Student: A leucine on one of the target's loops has side chains from two binder helices gathered around it. The target is a putative HORMA domain protein from Plasmodium vinckei: METYLYEFIEAFTHLMLYIMNIYSSEYFEKKRKFNTLVWHCVNNQIEVYIQQALNPIKKFILDKSLYKYRLIFKNLKDQVLKIYTIEFEQFYKTHSTEISYSSIENFVWDFFTYAEMCLTEPNNIGNKKITHFSFSIHAFVEMTPILRYIF

The starting design is a 92-residue minibinder: DPIRFVERDYSVDEEDQKEVDKAYDEASKLFDSDDDFLAFQLKTQAANRVIEEGEEEDPDSGKIYRRVPINLGPTALFEALKNLVAEKKAQQ

How do they fit together?

Tutor: Every structure and binding effect here is computed, not measured. That leucine is the target's Leu76, met by the binder's first and third helices. The binder's second helix lies against target Tyr23, Tyr27 and Tyr49. Its first strand pairs with the target strand around Ile83 to Glu87, and its third with the one around Ile137 to Val141. Each design edits the best design so far, initially the starting one, and is compared with it.

Student: Could P2L, R8E and T75P give the binder a tighter hold on the target?

Tutor: No, the predicted hold stays similar. Near the binder's N-terminus, Leu2 keeps proline's contacts with target Phe91 and adds Gln90. Glu8 preserves the first strand's backbone hydrogen bond to target Ile83, which needs no particular side chain. In the third helix, Pro75 rests on target Asp78, which threonine only grazed. The edits are not kept.

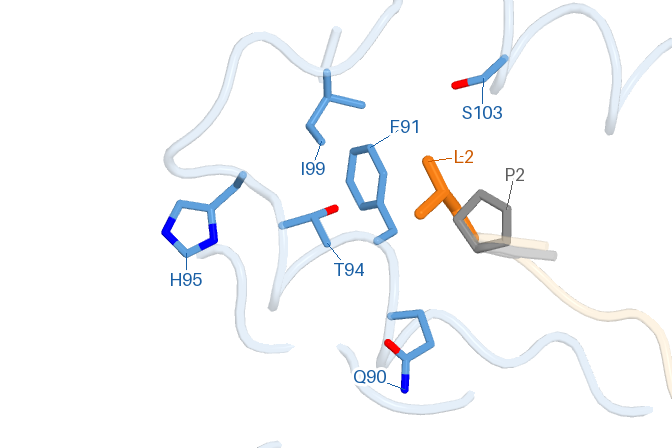
P2L near target Gln90 and Phe91, with the old side chain gray, the new one orange and target residues blue. Dashes in these pictures mark polar contacts in a single prediction; the text follows the consensus of the predictions, so the two can differ.

Student: Do E7L and D13E make the binder–target association less stable?

Tutor: No, predicted stability is about the same. On the first strand, Leu7 still lies against target Tyr84 but cannot form glutamate's salt bridge to Lys82 or hydrogen bond to Tyr114, so those links seem dispensable here. Loop residue 13 goes from brushing target Gln79 to no lasting contact. Neither edit stays.

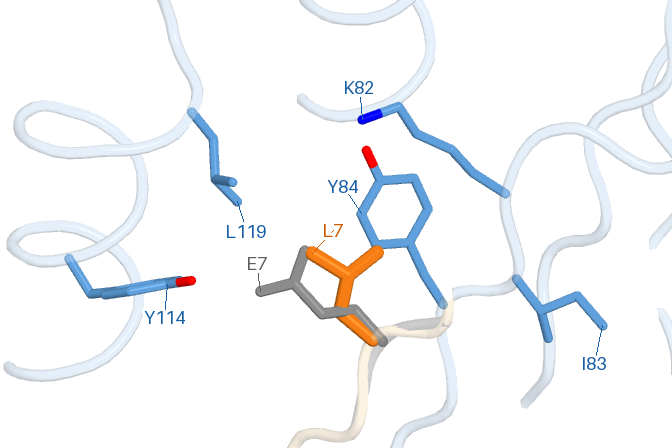
E7L beside target Lys82, Tyr84 and Tyr114.

Student: Does the variant with L42M and A46Q weaken or strengthen the association?

Tutor: It is predicted to do neither. In the second helix, Met42 retains leucine's contacts with target Tyr23 and Tyr49 but lets go of Gln45 and Ile46. Gln46 leans on Tyr49 as alanine did. Flexible methionine may be an adequate substitute among these rings, but the starting design remains the best so far.

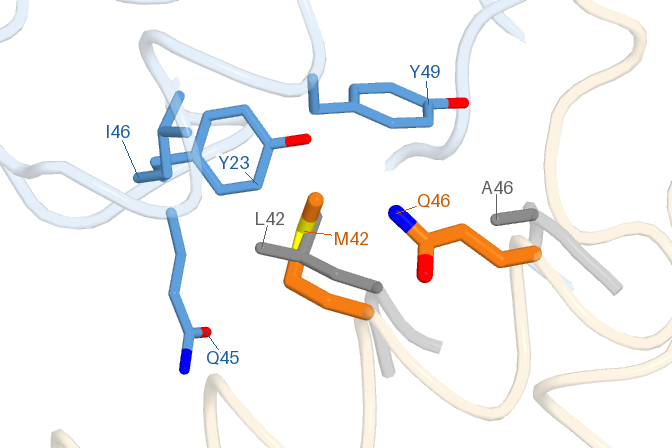
L42M and A46Q with target Tyr23, Gln45, Ile46 and Tyr49.

Student: Could P2F, L77V and F78L tighten the hold?

Tutor: No, the modelled hold is much the same. Phe2 reaches beyond target Phe91 to Gln90 and Ile99. In the third helix, the smaller Val77 and Leu78 still cover target Leu76, and Leu78 stays against Lys77 while adding a backbone hydrogen bond to Leu76. That patch appears to accept various hydrophobic side chains. None is carried forward.

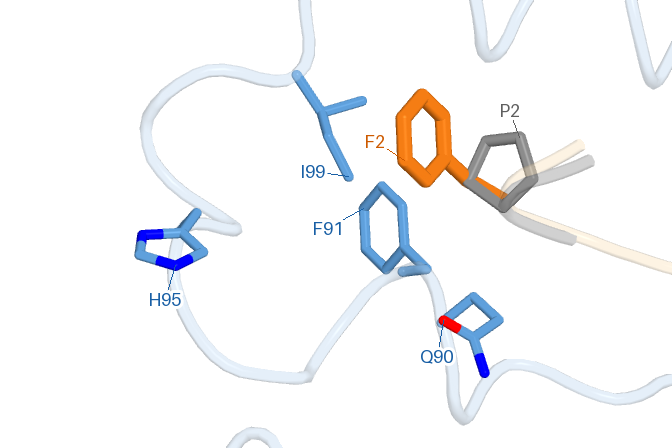
P2F with target Gln90, Phe91 and Ile99.

Student: Do V20W and L38F make the association less stable?

Tutor: Yes, it is predicted to become less stable, so both are dropped. In the first helix, Trp20 keeps valine's contact with target Leu76 but trades Lys77 for His132, and neighboring binder Glu19 loses its salt bridge to Lys77. In the second helix, Phe38 touches only target Tyr27, whereas leucine also reached Tyr23 and Ile46. Either ring may be too bulky.

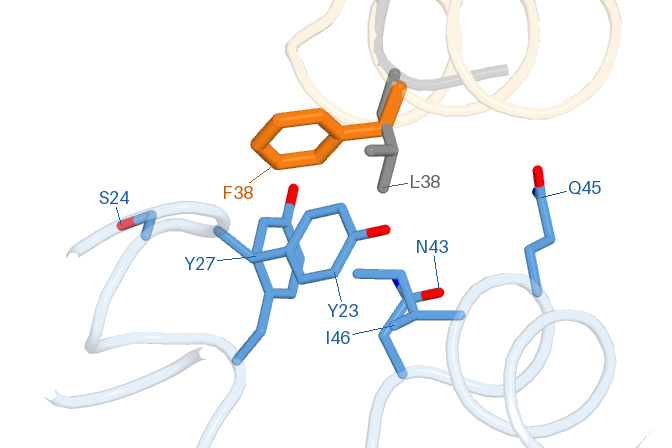
L38F among target Tyr23, Tyr27 and Ile46.

Student: Do E14D and L81R together weaken or strengthen the association?

Tutor: They weaken it in the prediction and are discarded. Position 14, in the first helix, has no persistent target contact either way. Leu81, in the third, skimmed target Leu76, and arginine makes no stable contact. Some interactions shift elsewhere, but the contacts don't clearly explain this result.

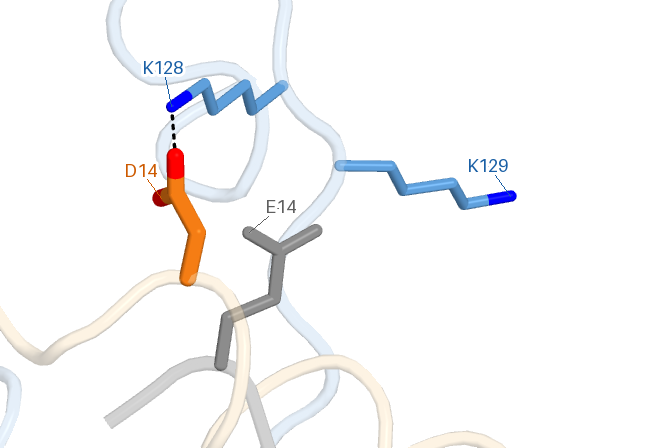
E14D near target Lys128 and Lys129.

Student: Could E7Q, Y10V and D21L give a tighter hold?

Tutor: No, a looser hold is predicted, and the starting design stands. Gln7 loses the salt bridge to target Lys82, though Leu7 did too without evident cost. The shorter Val10, in the loop after the first strand, no longer reaches target Ile83. In the first helix, Leu21 cannot make aspartate's hydrogen bond to target Thr131 and slips away from His132. Those last two edits are the likelier causes, but neither is isolated.

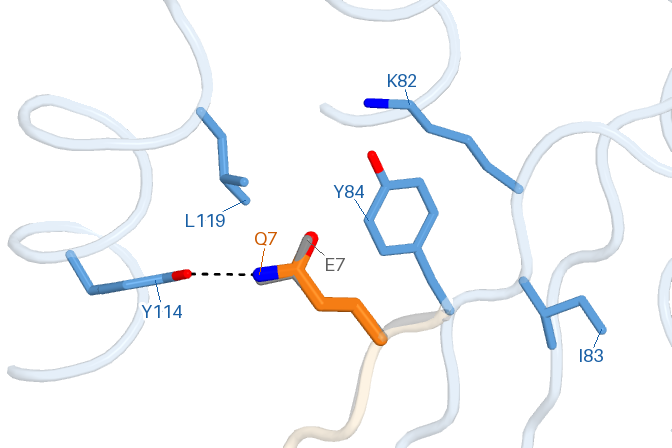
E7Q beside target Lys82, Tyr84 and Tyr114.

Student: Does Y24F make the association less stable?

Tutor: No, computed stability hardly changes. Either ring at this first-helix position sits against target His132, suggesting that the hydroxyl adds little. Tyr24 stays.

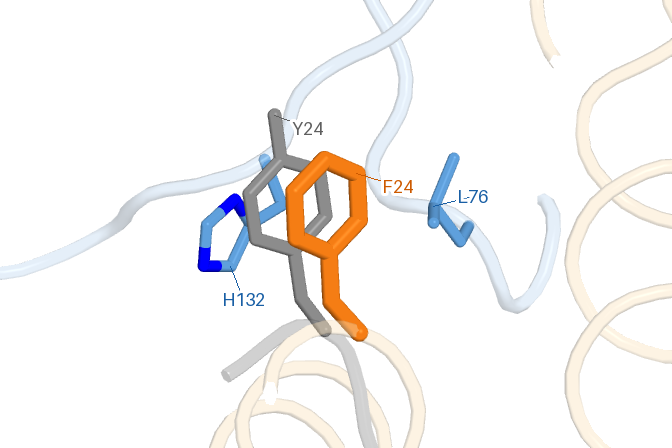
Y24F with target Leu76 and His132.

Student: Does the variant with P2L, V20I and D34E weaken or strengthen the association?

Tutor: It strengthens the predicted association and becomes the best design so far. Leu2 adds target Gln90 and Thr94 to its Phe91 contacts. Ile20, one carbon larger than valine, keeps target Leu76 and Lys77 and gains Asn75. In the second helix, Asp34 sat near the like-charged target Glu26, while Glu34 here just grazes Tyr27. Snugger packing and less repulsion could both help, though P2L brought no net gain in its earlier combination.

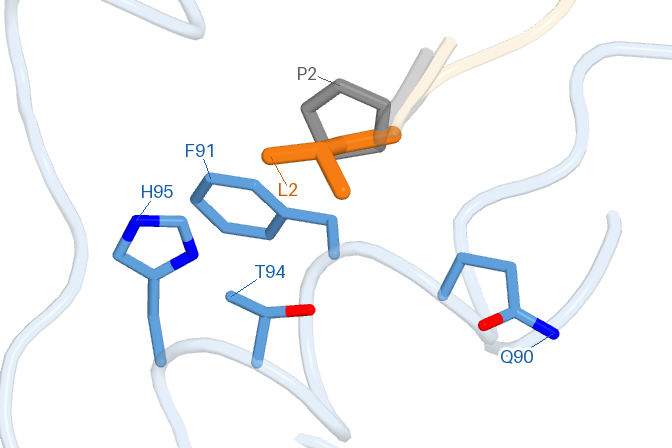
P2L with target Gln90, Phe91 and Thr94.

Student: Could L72A tighten that design's hold?

Tutor: No, the expected hold stays similar. This loop leucine only brushes target Ser136, and alanine is just as lightly engaged with Ser136, Ile137 and His138, so there may be little packing to lose. Leu72 remains.

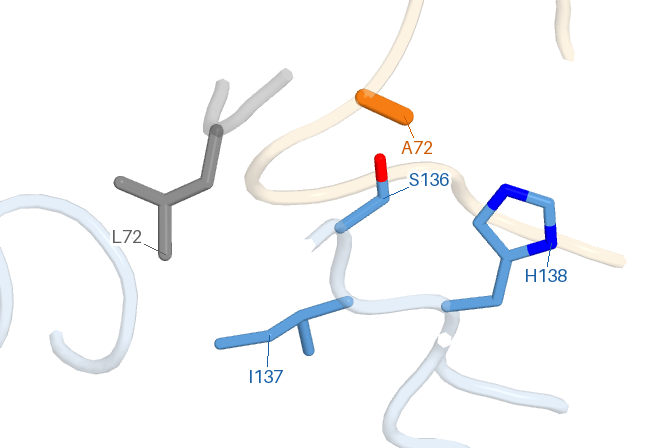
L72A near target Ser136, Ile137 and His138, with the old binder laid onto the new pose.

Student: Do P74A and T75E make the association less stable?

Tutor: No, it is predicted to become more stable, and both join the best design so far. Early in the third helix, Pro74 lay against target Lys74 and Ser134, whereas Ala74 meets Leu76. Glu75 gains a contact that threonine lacked, with target Asp78, despite their like charges. Binder Val12 and Asp13 also engage target Gln79. Removing the rigid proline may let the helix settle differently, but the edits' effects can't be separated.

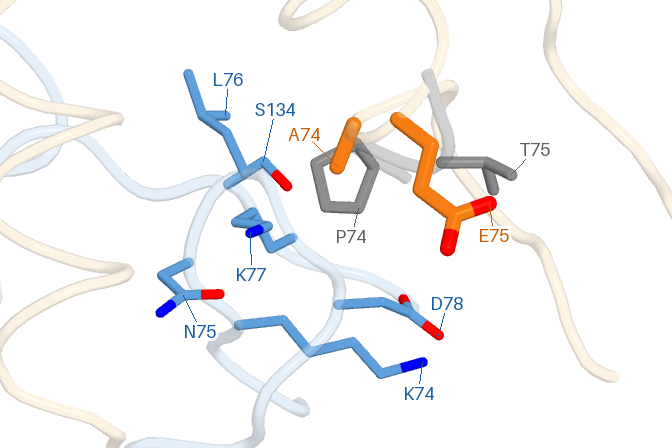
T75E and P74A with target Lys74, Leu76, Asp78 and Ser134.

Student: Do I20R, Y65M and R66Q weaken or strengthen the association?

Tutor: They weaken it greatly in the prediction, and none is kept. Arg20 exchanges target Lys77 for Phe133 and brings a charge beside hydrophobic Leu76. On the third strand, Met65 retains tyrosine's contacts with target Tyr67 and Phe140, while Gln66 keeps the backbone bond to Val141 but swaps Phe60 for Met143. Arg20 is a plausible culprit, since Trp20 also lost Lys77 in a design that fared worse.

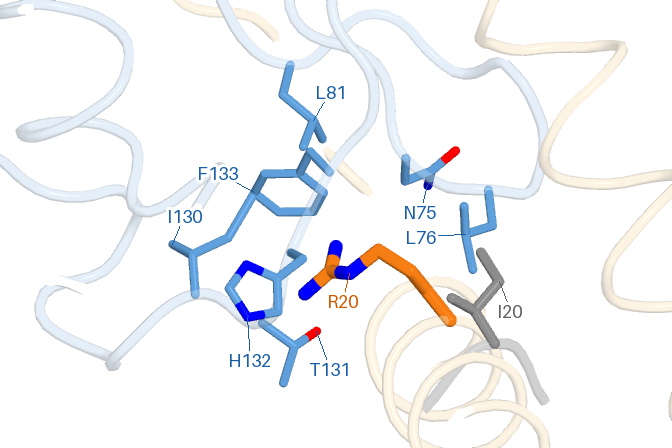
I20R among target Asn75, Leu76 and Phe133.

Student: Could Y24S, I70L and A74Y give a tighter hold?

Tutor: No, the modelled hold is looser, so these are set aside. Ser24 gives up the ring contact with target His132. On the third strand, Leu70 keeps target Pro56 and Ile137 and adds Ile57 and Ala139. Tyr74 leaves target Leu76 for Lys74, Phe133 and Ser134. The new contacts may not make up for those lost at His132 and Leu76.

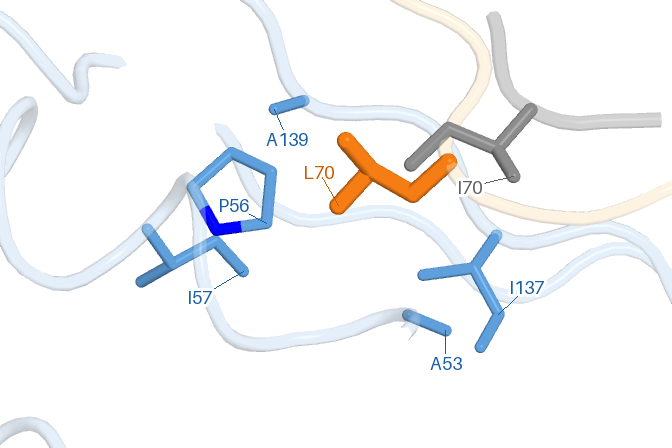
I70L with target Pro56, Ile57, Ile137 and Ala139.

Student: Do D13S and L42Y make the association less stable?

Tutor: Yes, far less stable by prediction, and both are dropped. Ser13 lacks the backbone hydrogen bond Asp13 made to target Gln79. Tyr42 touches only target Tyr49, abandoning Tyr23, Gln45 and Ile46. A rigid ring probably fits poorly where leucine and methionine both reach Tyr23, although D13S may share the blame.

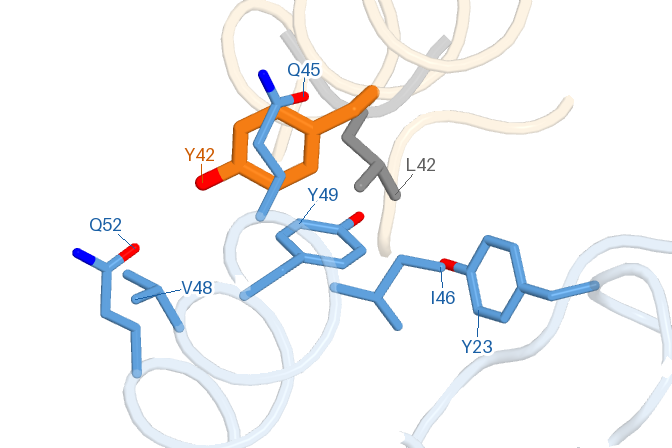
L42Y with target Tyr23, Gln45, Ile46 and Tyr49.

Student: Does the variant with I3G and K63M weaken or strengthen the association?

Tutor: Neither, according to the prediction. Gly3 gives up the N-terminal loop's hydrophobic contacts with target Phe88 and Phe107. On the third strand, Met63 loses lysine's salt bridge to target Glu89, but also its unfavorable closeness to Lys93. Those might cancel, though the contacts don't explain why losing Ile3 is tolerated. The best design so far is unchanged.

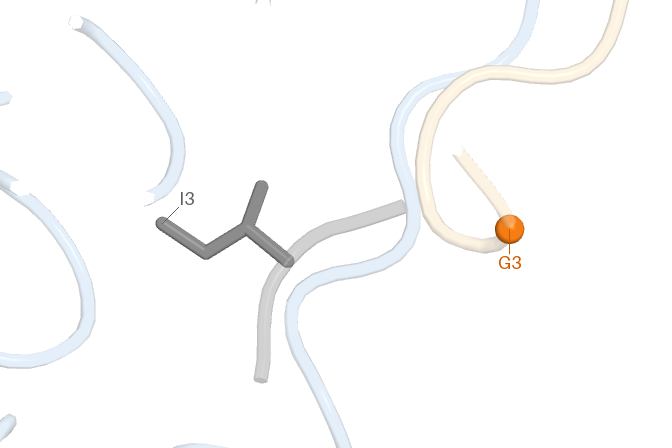
I3G, with the old binder laid onto the new pose and no target residue close enough to be drawn.

Student: Could P69S give a tighter hold?

Tutor: Yes, a tighter hold is predicted, making this the best design so far. Pro69, on the third strand, rested against target His138; serine does too and adds a hydrogen bond to it. Proline also suits strands poorly, so serine may ease the pairing. Elsewhere, binder Glu56 regains a salt bridge to target Arg70. As the only edit, P69S earns the credit.

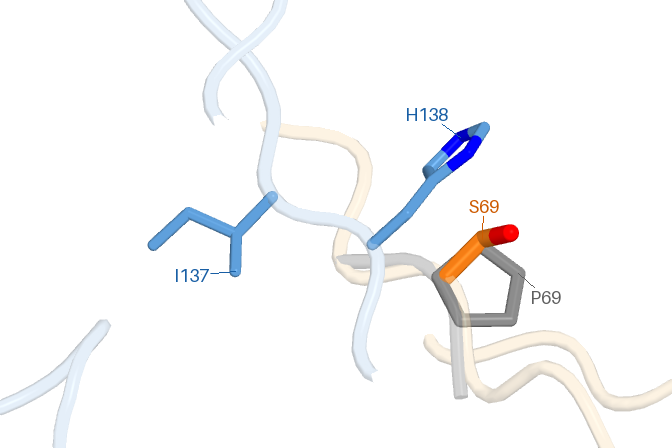
P69S beside target Ile137 and His138.

Student: Do R4Q, E7R and A39G make the association less stable?

Tutor: No, predicted stability is about the same. On the first strand, Gln4 loses the salt bridge to target Glu87 but keeps the backbone bond. Arg7 faces target Lys82 with a like charge instead of a salt bridge, while lying against Tyr84 and Leu119. In the second helix, Gly39, like alanine, hardly meets target Gln45. This strand seems to depend little on those charges, and the edits are not kept.

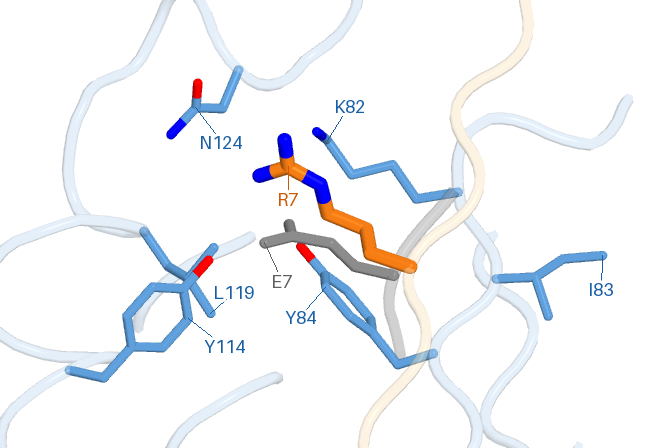
E7R with target Lys82, Tyr84 and Leu119.

Student: Which design is best overall?

Tutor: The one carrying P2L, V20I, D34E, P69S, P74A and T75E. It is predicted to bind far better than the start, with a confidently modelled interface: DLIRFVERDYSVDEEDQKEIDKAYDEASKLFDSEDDFLAFQLKTQAANRVIEEGEEEDPDSGKIYRRVSINLGAEALFEALKNLVAEKKAQQ

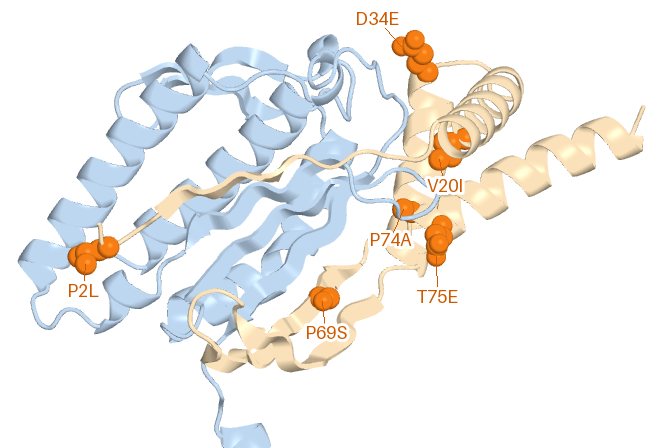
The final complex, target pale blue and binder pale orange, with side chains that differ from the start as orange spheres.

Student: So what does this target want from a binder?

Tutor: The predictions favor backbone pairing along both target strands, with serine over proline at binder position 69, opposite His138. The modelled interface also seats binder Phe5 among target Phe12, Tyr84 and Phe111, though no edit tests it.

Around target Leu76, they favor isoleucine at binder position 20, alanine at 74 together with glutamate at 75, and hydrophobic side chains at 77 and 78. Nearby, they favor keeping binder Tyr10, Asp21 for its hydrogen bond to target Thr131, and a ring at 24 against target His132. The target's Tyr23, Ile46 and Tyr49 surface appears to suit leucines at binder positions 38 and 42, while the salt bridges from positions 4 and 7 look optional.

Though the evidence comes from combined edits, the predictions argue against tryptophan or arginine at 20 and aromatic rings at 38, 42 or 74.